User: What surface does this minibinder cover on its target, a glutathione peroxidase from Bacillales?

Target: MSNLYGFDILQNNGVIRSMADFQGKVILIVNTASKCGLTPQFEELEKLFQTYQENDFVILGFPCNQFEQQEPGTGSEAEALCRKDYGVTFPMMDKIRVNDPKPHPLYAFLKEAQPFQGFDASNITGRMLKQMVKDKYPHLVTGNDIKWNFTKFLVDREGHVVRRFEPETPANEMEEAITELL

Starting binder: SDEDWEELEEIRQELIEMIEENRVNDNRLWRDVYERLERVFQRVRDDPEVLERLMRVFRMWMMARQFSR

Modelled complex:
Amino acid sequence: MSNLYGFDILQNNGVIRSMADFQGKVILIVNTASKCGLTPQFEELEKLFQTYQENDFVILGFPCNQFEQQEPGTGSEAEALCRKDYGVTFPMMDKIRVNDPKPHPLYAFLKEAQPFQGFDASNITGRMLKQMVKDKYPHLVTGNDIKWNFTKFLVDREGHVVRRFEPETPANEMEEAITELL
Amino acid sequence: SDEDWEELEEIRQELIEMIEENRVNDNRLWRDVYERLERVFQRVRDDPEVLERLMRVFRMWMMARQFSR
């Protein structure tokens, strides 16, 4: 099973960072936006990070403008906003592309490793995403591309991508999966 | 039901006021609106007419922050 430690990511200070820097940790990878109805998920993510950071858990946030242009600023502005408005203390990276054209190689790997398996329409967010993708983004209905802001990938301590969570997945379900890997 | 329609109209009006007053970044108010919409959803998800109205209000909620400052 391939791991993700061969990929590089960019910090907002211009420093290229290897994913191998996070070797041995459980990693939750999240594409984010600062102008989305779901942006308050930063608070839930920060709570998860604070609860488990001492157990070798990290969250990596990747601002992305590909979903209704809800991340219009720079990566530095996105980082500053989530820290100021939501108290985020986990690492936030430079803006990234997650889908065509020119997705970052890390995201090409993530999507292949953990395919899209549908939205959970039992809550209003999942119901809306399912309808919105079908109605407004028919090219995303099939395939493994990222469907919306706040999609997550869970990575085990050996760097293998083991879960994908669509934006509507409740924090307690993610927490359960995280703790199984710690 | 008529009570669900009335509640959705109240929520819609509150969202309009939040947008006009640039309060969409108040996370407590925002989460409050989400929770009310979720509760209505659980009651009406098998009622196509009311559900359609709910989804329009929820889309408004989903999209409103892109216009905040």

Expert: It covers the target loop K35 to G37, the helix that follows it, and the stretch from A121 to K136, with E68, Q70, Y86 and W148 nearby. The binder meets these mainly through its second and third helices. All structures and binding outcomes here are computed, not measured.

User: With the starting binder as the template, what does R65E do?

Expert: It gives a poorer predicted binder. In helix 3, R65 lies against target K35, C36 and P40 and hydrogen-bonds to Y86. The shorter, acidic glutamate only grazes this patch, and neighboring binder Q66 loses its hydrogen bonds too, suggesting that arginine's reach steadies the helix end.

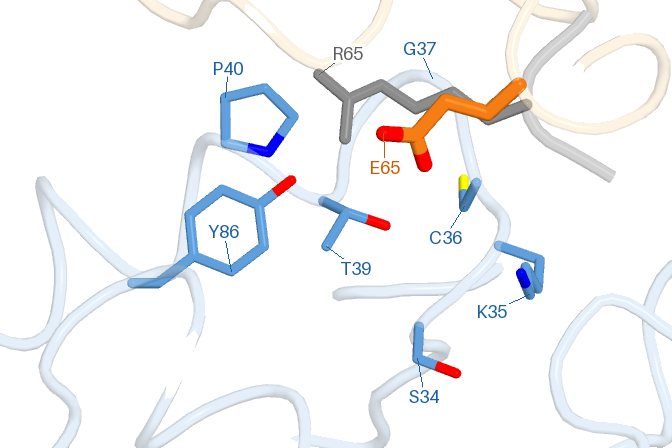
R65E near target K35, C36, P40 and Y86, with the old side chain gray, the new one orange and the target blue. These views use one predicted model apiece and draw its polar contacts as dashes; the discussion ignores those that don't recur across predictions.

User: And R59Y, in the same helix?

Expert: This change is computed to be favorable, and the mutant becomes the template. Arginine touches only target M128, whereas tyrosine also reaches M132 and K136. Its ring probably suits the methionine surface, while removing a positive charge near the lysine may help.

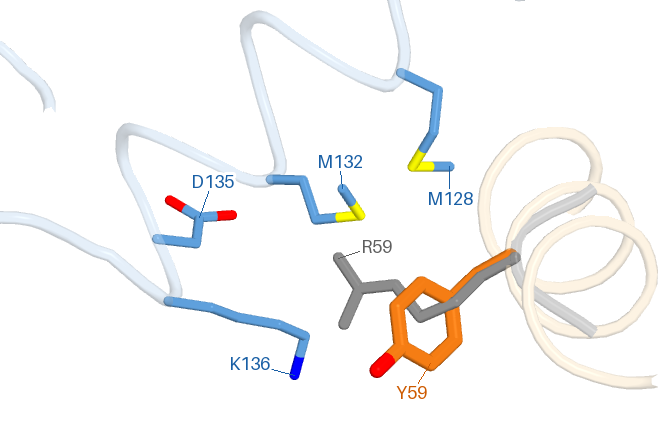
R59Y beside target M128, M132, D135 and K136.

User: How do R31Y and F41M fare together in helix 2?

Expert: The mutant is a much poorer predicted binder. Position 31 trades a salt bridge with target E43 for hydrogen bonds to E43 and the P40 backbone. M41 keeps phenylalanine's contacts with target N123, I124 and R127, though it is more flexible. Neither change can be blamed alone.

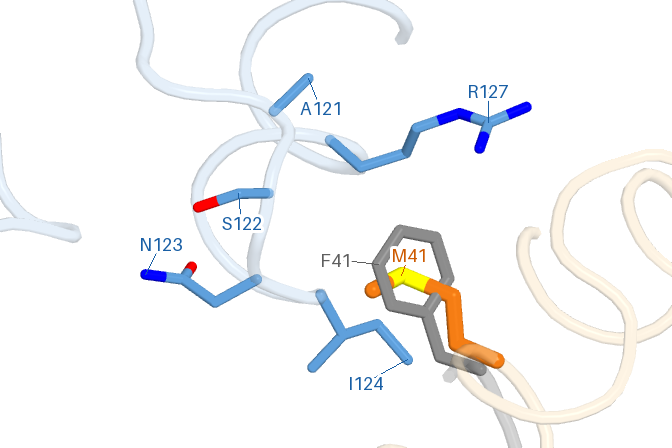
F41M beside target N123, I124 and R127.

User: What about L37K?

Expert: It is computed to be strongly unfavorable. L37, in helix 2, only brushes target I124, and the lysine cannot be placed reliably. The leucine may support the binder's own core, where a charge would be costly.

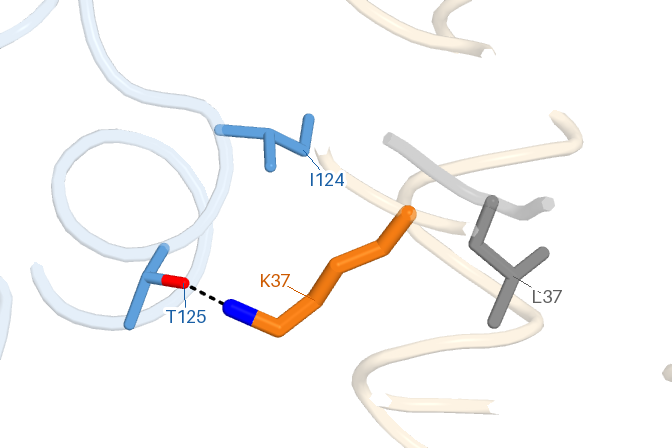
L37K near target I124 and T125.

User: What happens with N27T and W30F?

Expert: Predicted binding is essentially unchanged, so the template stays. Earlier in helix 2, threonine gives up hydrogen bonds to target E43 and Y86 but rests against P40 and Y86. Phenylalanine still touches target G37, without tryptophan's hydrogen bond to that backbone. Those bonds seem dispensable, or offset by new contacts.

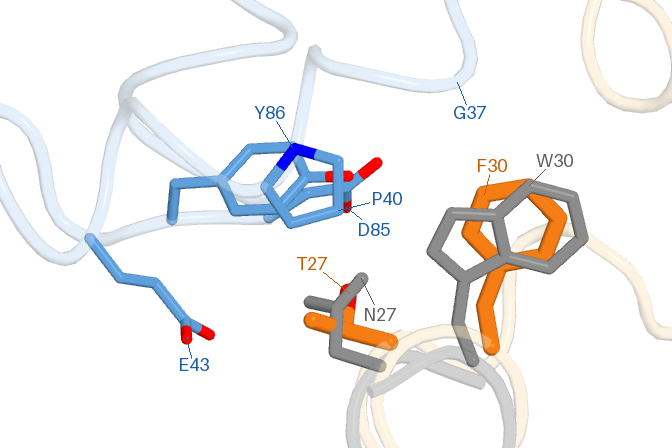
N27T and W30F near target G37, P40, E43 and Y86.

User: And M62N, in helix 3?

Expert: A far poorer predicted binder results. The backbone hydrogen bond with target G37 survives, but the side chain leaves L38 for M128, which binder Y59 no longer touches. A short polar amide is probably ill suited to this greasy spot.

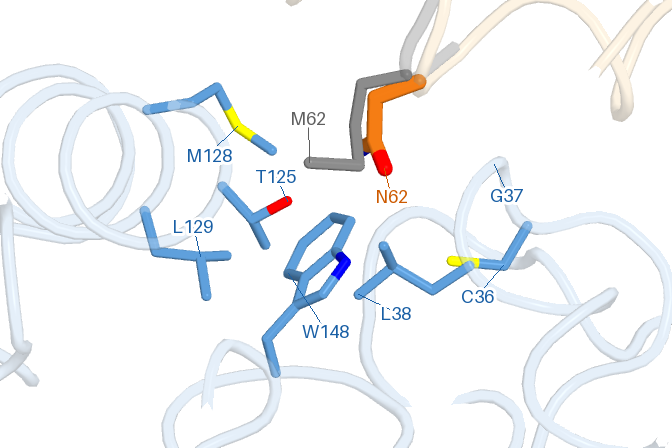
M62N among target G37, L38 and M128.

User: How about Q42E with L54A?

Expert: The pair is computed to be unfavorable. In helix 2, glutamate cannot donate glutamine's hydrogen bond to the target S122 backbone. In helix 3, alanine falls short of target I124. Binder Y34 and E38 also lose hydrogen bonds, and either change could be responsible.

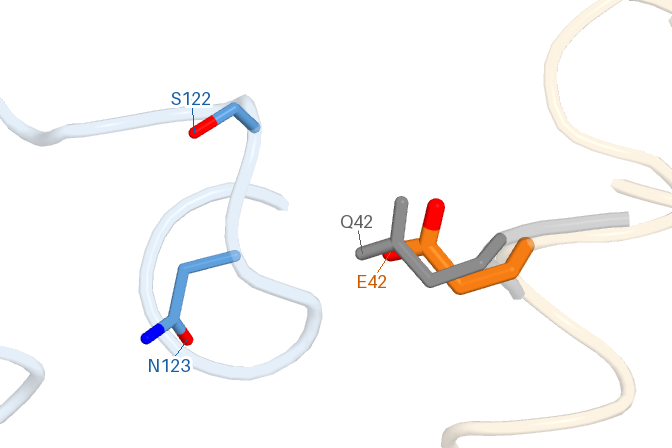
Q42E near target S122 and N123.

User: What do Y59Q and R65D do?

Expert: They make a much poorer predicted binder. Glutamine retains only target M128, giving up M132 and K136, while aspartate skims the K35 loop and misses P40 and Y86. Both losses fit the earlier single changes, though their shares are unknown.

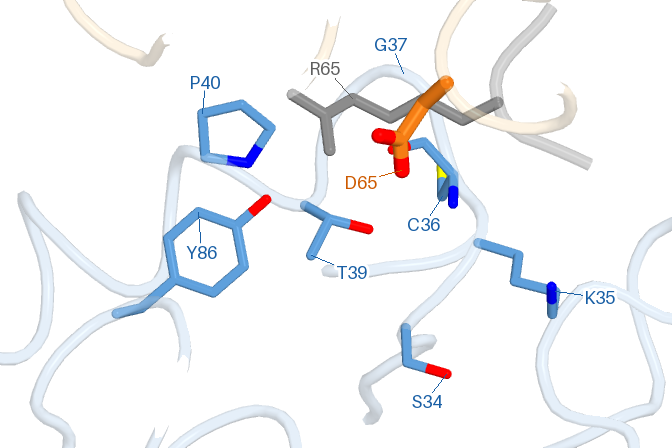
R65D near target K35, C36, P40 and Y86.

User: And M63L with R69M?

Expert: This mutant is a poorer predicted binder. Position 63, in helix 3, shifts from target W148 to E68, while the binder's last residue hardly meets target K35 in either form. Losing methionine's contact with the tryptophan ring is a plausible cause, but is not isolated.

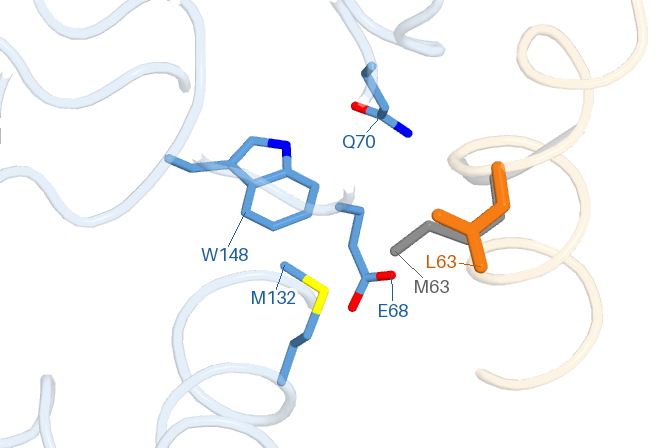
M63L near target E68, M132 and W148.

User: What about R31L with F41Y?

Expert: Together they are computed to be favorable, and this mutant becomes the template. Leucine gives up the salt bridge with target E43 and settles against P40. Tyrosine keeps the ring contacts with target N123, I124 and R127 and adds a hydrogen bond to the A121 backbone, as does binder R45. Credit cannot be divided, but the salt bridge appears nonessential.

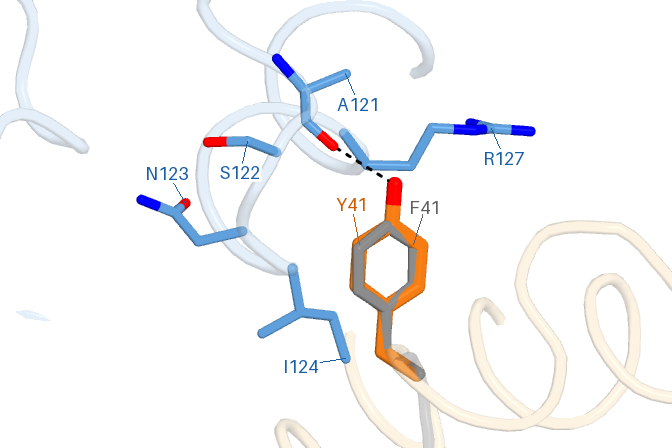
F41Y beside target A121, N123, I124 and R127.

User: How do L37F and R65S fare?

Expert: The combination is computed to be highly unfavorable. Phenylalanine makes fuller contact with target I124, but serine loses arginine's hold on K35, C36, P40 and Y86. Binder W30 also parts from target G37. The small serine may be responsible, or the larger ring may crowd the binder's core.

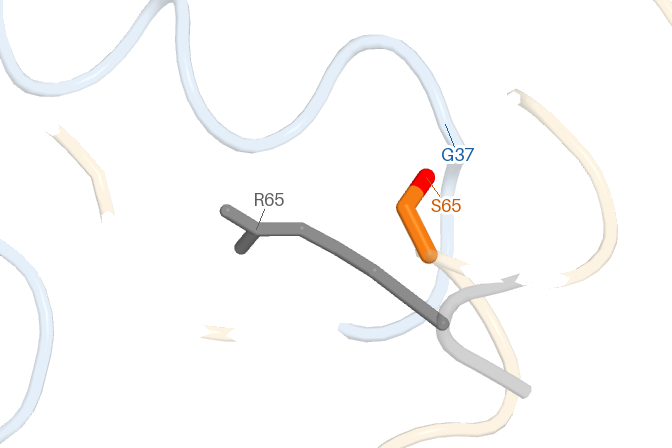
R65S near target G37, with the old binder laid onto the new pose.

User: And E38K with L51I?

Expert: That mutant is a far poorer predicted binder. E38, in helix 2, lies against target N123 and I124 and hydrogen-bonds to the I124 backbone. Lysine cannot accept such a bond, and binder Q42 and R45 lose theirs too. Position 51, in helix 3, remains marginal to target R127, so the charge reversal is the likelier cause.

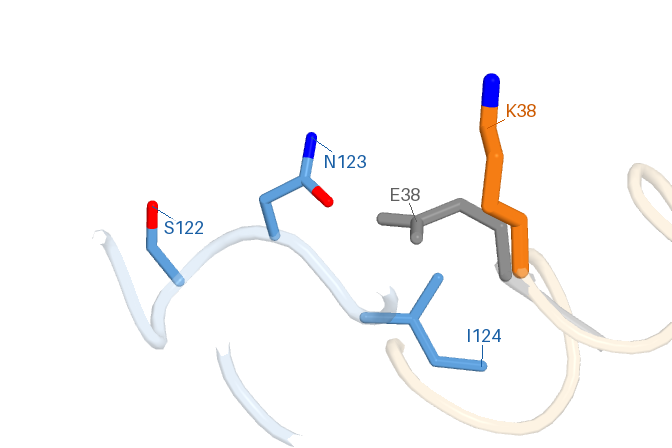
E38K near target S122, N123 and I124.

User: What does F58H do?

Expert: It is computed to be strongly unfavorable. F58 extends from helix 3 onto target I124, T125 and M128, whereas histidine's position is uncertain. This largely hydrophobic patch probably disfavors a smaller, polar ring.

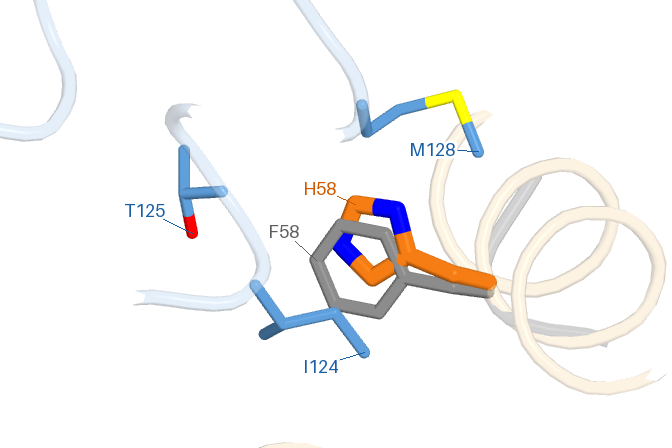
F58H near target I124, T125 and M128, with the mutant laid onto the earlier design's pose.

User: And R45K with L54I?

Expert: The pair is computed to be roughly neutral, and the template stays. In the loop after helix 2, lysine drops arginine's hydrogen bond to the target A121 backbone, while isoleucine preserves the contact with target I124. That bond seems to matter little.

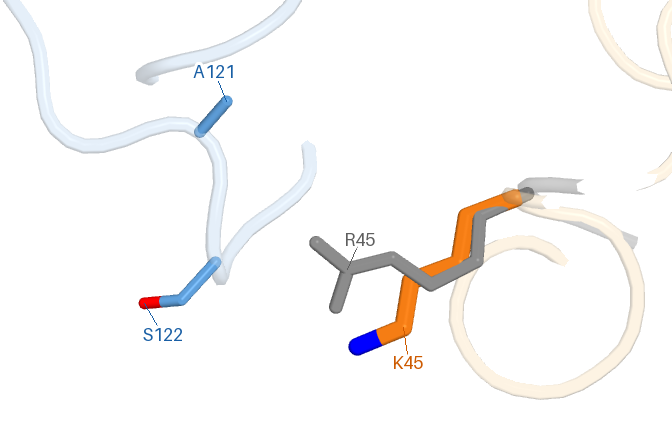
R45K near target A121 and S122.

User: What about Y34S?

Expert: It yields a poorer predicted binder. From helix 2, tyrosine covers target I124 and hydrogen-bonds to T125. Serine also has a hydroxyl, but seems too short for either role and makes no lasting target contact.

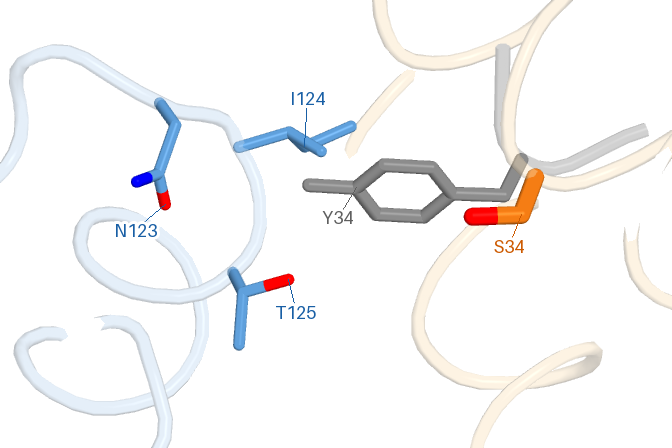
Y34S near target N123, I124 and T125.

User: And L51P?

Expert: Predicted binding is about the same, so it is not carried forward. Leucine only grazes target R127, while the proline's backbone hydrogen-bonds to Q131. Proline often disrupts helices, but may be tolerated this early in helix 3.

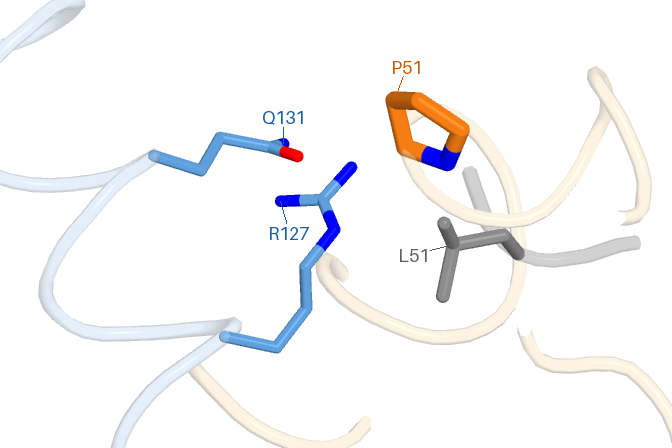
L51P near target R127 and Q131, with the old binder laid onto the new pose.

User: How do R45E and R65V fare?

Expert: They are computed to be unfavorable. Glutamate loses the bond to target A121 and finds no stable partner. Valine touches target K35, C36 and G37 but misses P40 and Y86. That fits the other replacements of R65, though the new charge at 45 may contribute.

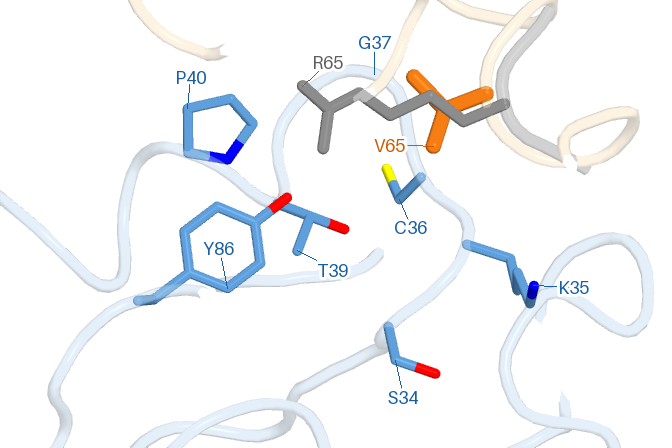
R65V near target K35, C36, G37 and Y86.

User: Which design comes out best overall?

Expert: The template carrying R59Y, R31L and F41Y, a far better predicted binder than the start, with a confidently modelled interface.

Final binder: SDEDWEELEEIRQELIEMIEENRVNDNRLWLDVYERLERVYQRVRDDPEVLERLMRVFYMWMMARQFSR

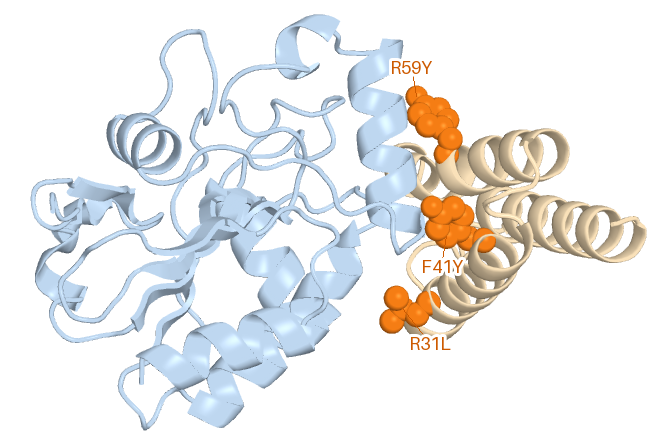
The whole final complex, with the target pale blue, the binder pale orange and the side chains that differ from the start as orange spheres.

User: What does this target want from a binder?

Expert: The predictions favor aromatic cover from target I124 to K136, supplied by binder Y34, F58 and Y59. They also favor methionine at 62 against target L38 and arginine at 65 reaching target P40 and Y86. From paired changes, they more tentatively favor L31 with Y41, a hydrogen-bond acceptor at 38, a bulky aliphatic residue at 54 and methionine at 63.

Binder positions 27, 30, 45 and 51 tolerate the particular changes N27T with W30F, R45K with L54I, and L51P. The predictions argue against lysine at 37, histidine at 58, asparagine at 62, serine at 34, and shorter or acidic side chains at 65.